Engineer: The target is an Organic solvent tolerance-like N-terminal domain-containing protein from unclassified Rhodobacterales.

Target sequence: MNLGTRKVRAYGDADRFVVADNGGIYTRLRVAVSGNSVYIATATVLFRNGDAVTYQIDALIEQGTVSGAVDLPGGGRAIVHVDMLYRRRRNGKGVAVVTLQGLTA

Starting minibinder sequence: MREEDKEATRKIFKGFNFNELVAALPAVNPFRNISKEGREFFKAVAGIAFDRLEELHAEKMRQ

Computed backbone of the complex, before any changes:
């Protein structure tokens, strides 16, 4: 499930992916990257019940690939938004395109 | 941001771990910078912090 797509620049970004369907239940998240590679430091997920979890991603995701999936707690959760701290790799040109993906059971 | 300020920031961040570097990134409005000076400050600080994060990441990947 596509949870949002953002353009990412070299100087770094803190982007919020607002999940349009707050009723959607996801067991895992992953990130698809195109255009340029992206370094992702953290992802912070706000759940509908008010809980939040910060994942230390600490990964360089090559353009044209997807990240490994992270498991959400509780076997499936509704998400309000995901805040990402990331940047396009410094030595590229243009923008990277990041797509946040939710996986269901 | 002046070059001497950037170099001082690099030295400070060299001593930071992952969590400290993430905390040093502005948790400001994630959707926009308000002023030209604010955008330039954020770009400079964020760039230095991400440079160090990627250095630490690369060190972890080496054998």

Analyst: Every structure here is a computed model of target and binder together, and every binding outcome is a prediction from those models, not a measurement.

Engineer: What does the first round, p.Lys43Ile in the binder's third helix, do?

Analyst: Predicted affinity stays about the same. The lysine rests against Tyr11 in a target loop, and isoleucine does likewise. Either hydrocarbon surface seems to serve, with little need for the charge. The starting design remains the current lead.

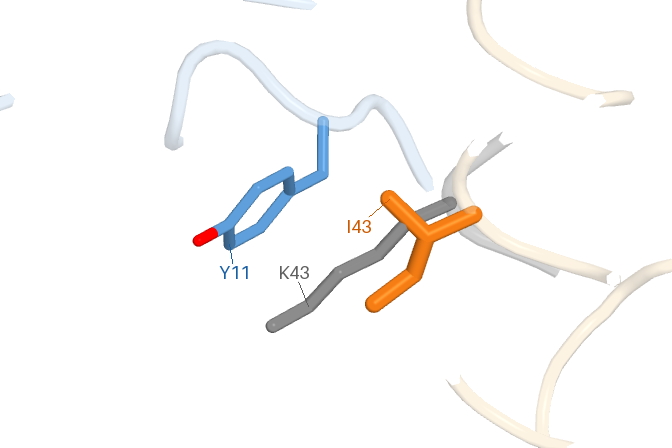
The p.Lys43Ile site beside target Tyr11, with the old side chain in gray, the new one in orange and the target in blue. Dashes in these pictures mark polar contacts in a single prediction; the text counts only contacts that most of the models share.

Engineer: And p.Ala49Ile, in the same helix?

Analyst: There is no real change in predicted affinity. Neither side chain keeps steady contact with the target, so the added bulk apparently has nothing to grip. Ala49 stays.

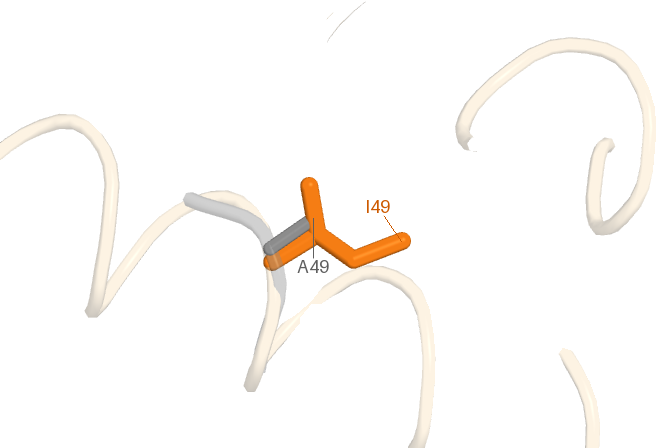
The p.Ala49Ile site, with no target residue near enough to be drawn.

Engineer: What about its neighbor, with p.Phe50Glu?

Analyst: Predicted affinity falls, and the binder takes a different pose. The phenylalanine lies against the target's loop residue Gly12 and strand residues Tyr39, Leu85, Tyr86 and Arg87. In the new pose, glutamate touches target Tyr39 and Arg90, forming a salt bridge with Arg90 and a hydrogen bond to its backbone. Those polar links seem a poor trade for a broad ring contact, and Phe50 is kept.

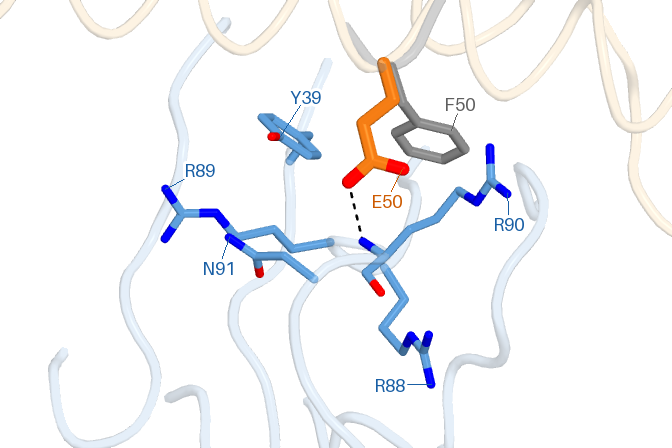
The p.Phe50Glu site, with the old binder laid onto the new pose near target Tyr39 and Arg88 through Asn91.

Engineer: How does p.Pro26Tyr + p.Asn29Tyr fare in the second helix?

Analyst: Predicted affinity rises. Neither original residue has a steady hold on the target. Now the binder's Tyr26 lies against target Leu85, while its Tyr29 covers target Asp13 and Ala14 and hydrogen-bonds to the Ala14 backbone. Tyrosine offers both a flat face and a polar tip, which probably suits these strands. The replacements come together, so neither can claim the gain alone. Both enter the current lead.

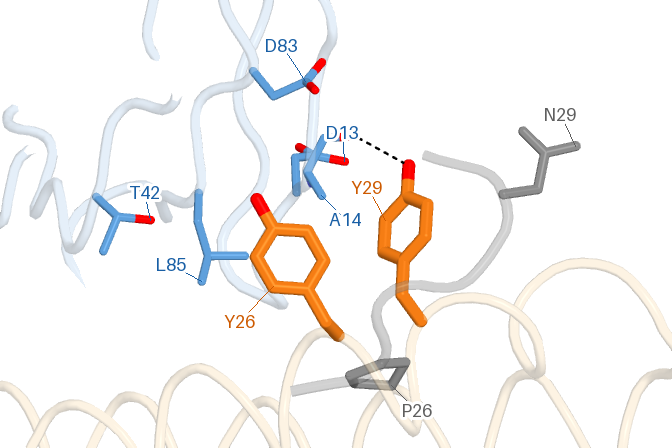
The p.Pro26Tyr + p.Asn29Tyr sites with target Asp13, Ala14, Thr42, Asp83 and Leu85.

Engineer: Farther along that helix, what comes of p.Asn33Thr?

Analyst: It leaves predicted affinity essentially level. One small polar residue replaces another, and neither engages the target consistently. The current lead keeps Asn33.

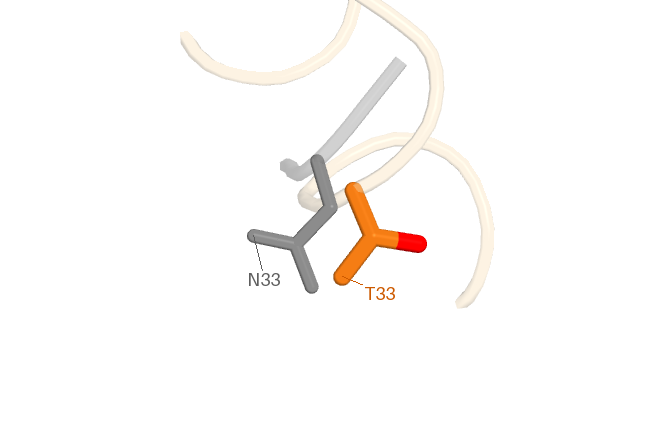
The p.Asn33Thr site, where no target residue lies close enough to show.

Engineer: What happens with p.Phe50Leu?

Analyst: Predicted affinity falls sharply. Leucine still reaches target Tyr39 and Arg87, but loses Gly12, Leu85 and Tyr86. The binder's His57 also gives up a hydrogen bond to target Asp58, though it gains contact with Ala59. Being hydrophobic appears insufficient here, and the ring's breadth probably matters. Phe50 stays.

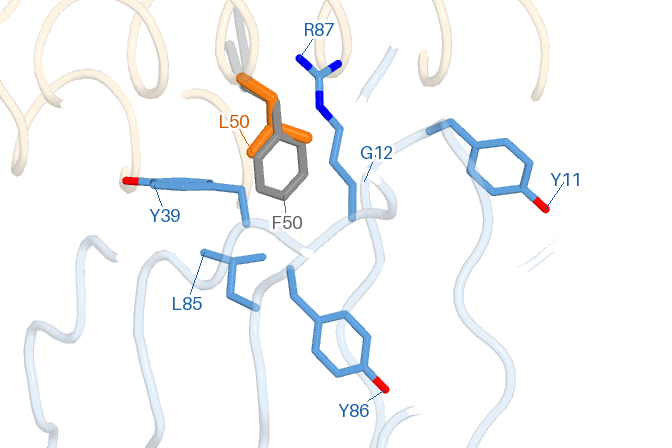
The p.Phe50Leu site among target Tyr11, Gly12, Tyr39, Leu85, Tyr86 and Arg87.

Engineer: And p.Phe18Asp, in the second helix?

Analyst: This brings a large fall in predicted affinity. The phenylalanine spreads across the target's strand residues Ala41, Thr42, Gln56 and Asp58. Aspartate abandons that packing and puts a negative charge near Asp58, so lost surface and repulsion plausibly both contribute. The binder's His57 again loses a hydrogen bond to Asp58, and a new one from its Gly47 backbone to target Arg90 does not make up the difference. Phe18 is retained.

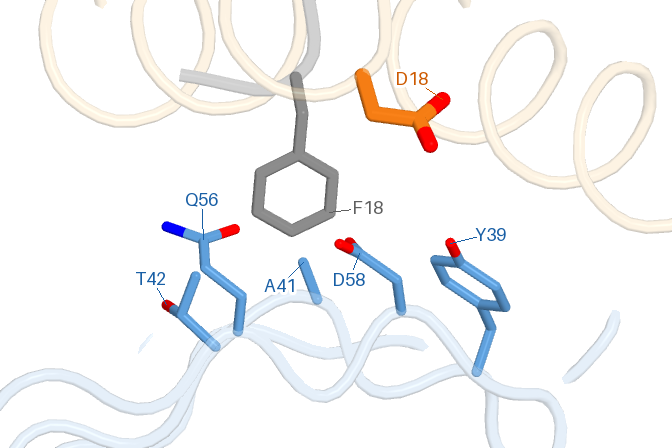
The p.Phe18Asp site with target Tyr39, Ala41, Thr42, Gln56 and Asp58.

Engineer: What does p.Glu54Arg do in the third helix?

Analyst: Predicted affinity falls. The glutamate leans on target Tyr39 and forms a salt bridge with target Arg87. The incoming arginine keeps the Tyr39 contact and adds target Leu60, but cannot pair with another positive charge. Losing the bridge is the likely cost, and the current lead keeps Glu54.

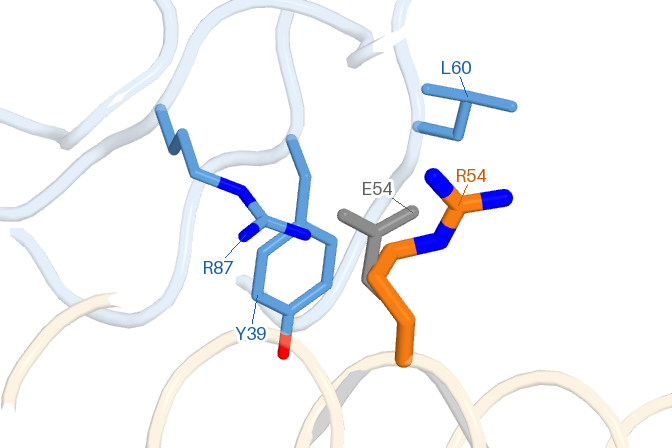
The p.Glu54Arg site beside target Tyr39, Leu60 and Arg87.

Engineer: How does p.Phe50Glu behave now that the binder carries Tyr26 and Tyr29?

Analyst: The fall in predicted affinity is steep. The model finds no reliable placement for this variant, so I cannot assign the glutamate any contacts. The added tyrosines apparently cannot stand in for Phe50, which remains.

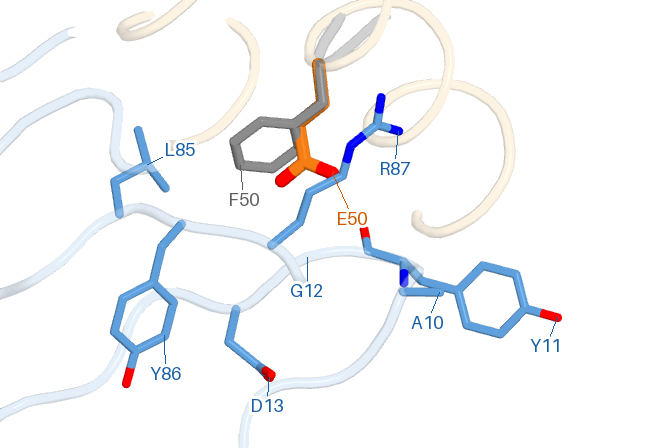
The p.Phe50Glu variant laid onto the earlier design's pose, near target Ala10 through Asp13 and Leu85 through Arg87.

Engineer: What about p.Leu25Asn in the second helix?

Analyst: Predicted affinity holds roughly steady. Asparagine touches target Leu85 just as leucine does, and the binder's Tyr26 picks up contact with target Ala14. This position seems to tolerate a polar side chain, but with no advantage, Leu25 stays.

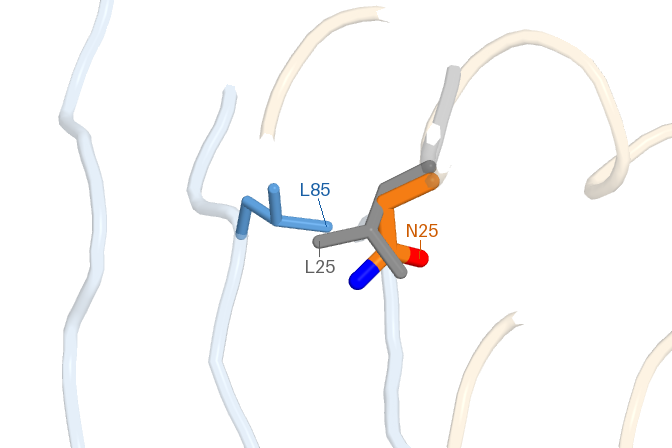
The p.Leu25Asn site next to target Leu85.

Engineer: And p.Gly47Ser, in the third helix?

Analyst: Predicted affinity rises, and Ser47 joins the current lead. Glycine and serine both hydrogen-bond to target Arg87 through their backbone. The binder's Tyr26 gains contact with target Ala14, but that also happens with p.Leu25Asn without benefit, so the contacts do not explain the rise. Serine is less flexible than glycine and might steady the helix, though that is conjecture.

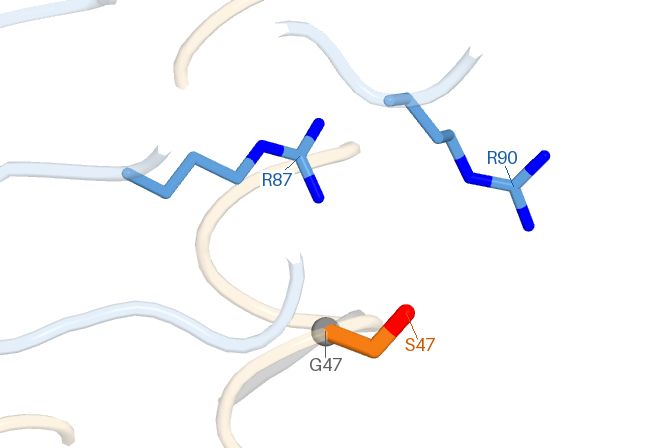
The p.Gly47Ser site near target Arg87 and Arg90.

Engineer: What is the result of p.Tyr26His?

Analyst: It makes predicted affinity fall. In the current lead, the tyrosine spans target Ala14 and Leu85, whereas histidine only grazes Leu85. The smaller, more polar ring probably covers this nonpolar patch less well. Tyr26 is kept.

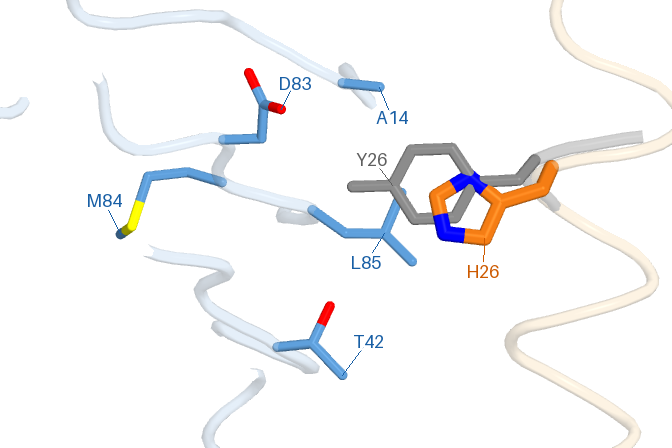
The p.Tyr26His site with target Ala14, Thr42, Asp83, Met84 and Leu85.

Engineer: How does p.Glu54Met turn out?

Analyst: Predicted affinity falls a long way. Methionine touches target Tyr39 and Arg87 but cannot form the salt bridge. Elsewhere, the binder's Tyr26 loses its packing against target Ala14, its Tyr29 against Asp13, and its Asp51 against Arg90. Both arginine and methionine keep touching Tyr39 and still lose ground, which suggests that the negative charge is what counts. Glu54 stays.

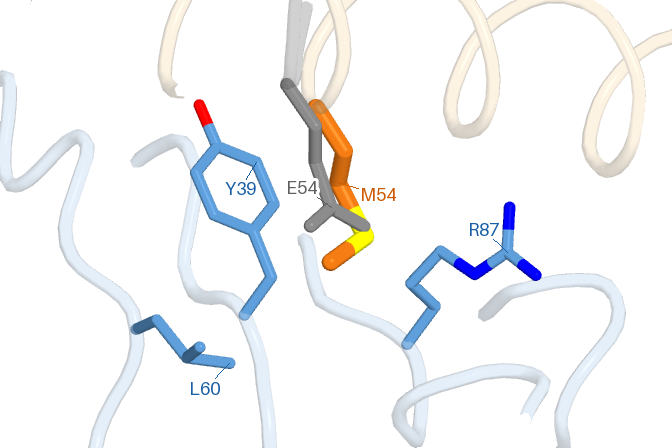
The p.Glu54Met site beside target Tyr39, Leu60 and Arg87.

Engineer: What about p.Tyr26Trp + p.Ala46Met, across the second and third helices?

Analyst: Together they produce a fall in predicted affinity. Tryptophan keeps the tyrosine's contacts with target Ala14 and Leu85. Methionine reaches target Gly12 and Asp13, where alanine merely brushes Tyr11. Meanwhile, the binder's Val22 loses touch with target Leu85, and its Tyr29 with Asp13. The added bulk may displace these neighbors, but the cost cannot be pinned on either replacement. Neither is carried forward.

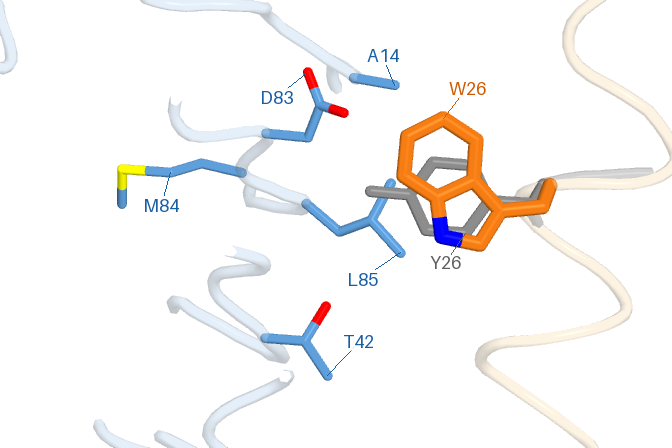
The p.Tyr26Trp site with target Ala14, Thr42, Asp83, Met84 and Leu85.

Engineer: What does p.Phe50Gln give?

Analyst: A large fall in predicted affinity. Glutamine retains target Gly12 and Arg87 but lets go of Tyr39, Leu85 and Tyr86. The binder's Tyr29 and Asp51 also lose their packing against target Asp13 and Arg90, respectively. Acidic, aliphatic and neutral polar substitutes all trail phenylalanine, which points to a need for its wide aromatic face. Phe50 remains.

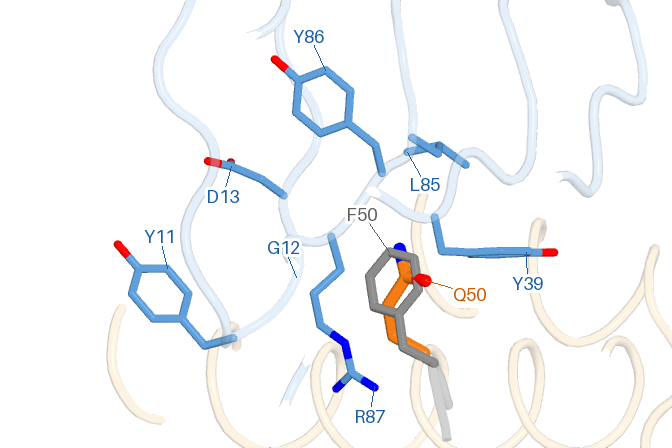
The p.Phe50Gln site among target Tyr11 through Asp13, Tyr39 and Leu85 through Arg87.

Engineer: And p.Ala46Glu + p.Leu53Val, both in the third helix?

Analyst: With this pair, predicted affinity falls heavily. Glutamate trades alanine's faint touch on target Tyr11 for contact with Gly12 and a hydrogen bond to its backbone. Valine, like leucine, meets target Tyr39, while the binder's Asp51 stops packing against target Arg90. Glutamate might be costly to bury, or valine, which is shorter and less suited to helices, might fit poorly. This round cannot separate the two, and the current lead is unchanged.

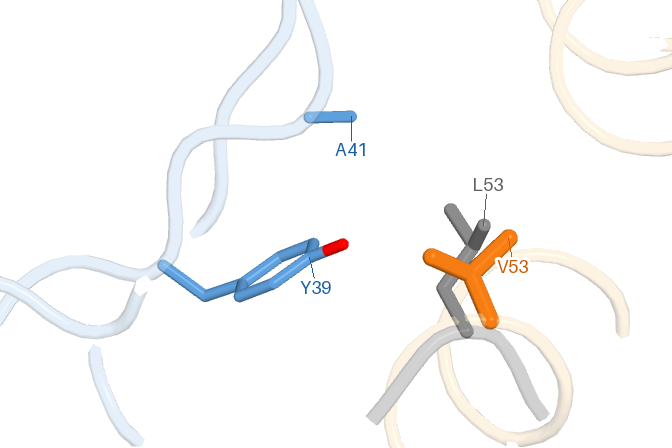
The p.Leu53Val site near target Tyr39 and Ala41.

Engineer: Which design comes out best overall?

Analyst: The one carrying p.Pro26Tyr + p.Asn29Tyr + p.Gly47Ser. Its predicted affinity is far above that of the starting design, and its interface is modeled with confidence.

Final sequence: MREEDKEATRKIFKGFNFNELVAALYAVYPFRNISKEGREFFKAVASIAFDRLEELHAEKMRQ

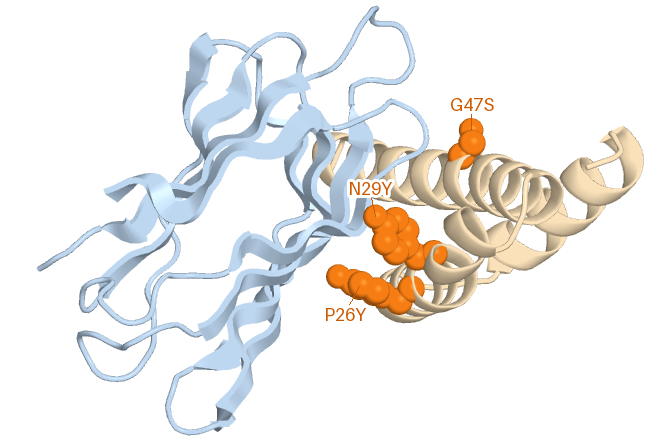
The whole final complex, with the target in pale blue, the binder in pale orange and the side chains that differ from the start as orange spheres.

Engineer: So what does this target want from a binder?

Analyst: The predictions favor broad aromatic rings against its strands. The binder's Phe50 covers target Gly12, Tyr39 and Leu85 through Arg87, while its Phe18 covers Ala41, Thr42, Gln56 and Asp58. Tyrosines at binder positions 26 and 29, favored as a pair, extend the interface over target Asp13, Ala14 and Leu85.

Around those rings, the models favor complementary charge, most clearly the binder's Glu54 opposite target Arg87. The binder's Asp51 also pairs with target Arg87 and Arg90, and its His57 and Lys60 engage target Asp58, though no round tests those positions. Serine is preferred to glycine at binder position 47, while positions 25, 33, 43 and 49 accept the replacements tried without benefit.

The predictions argue against giving up either anchoring phenylalanine, placing an acid beside target Asp58, removing the binder's negative charge at 54, or shrinking its ring at 26 to histidine. Larger residues at binder position 46, tryptophan at 26 and valine at 53 warrant caution, although each is seen only as half of a pair.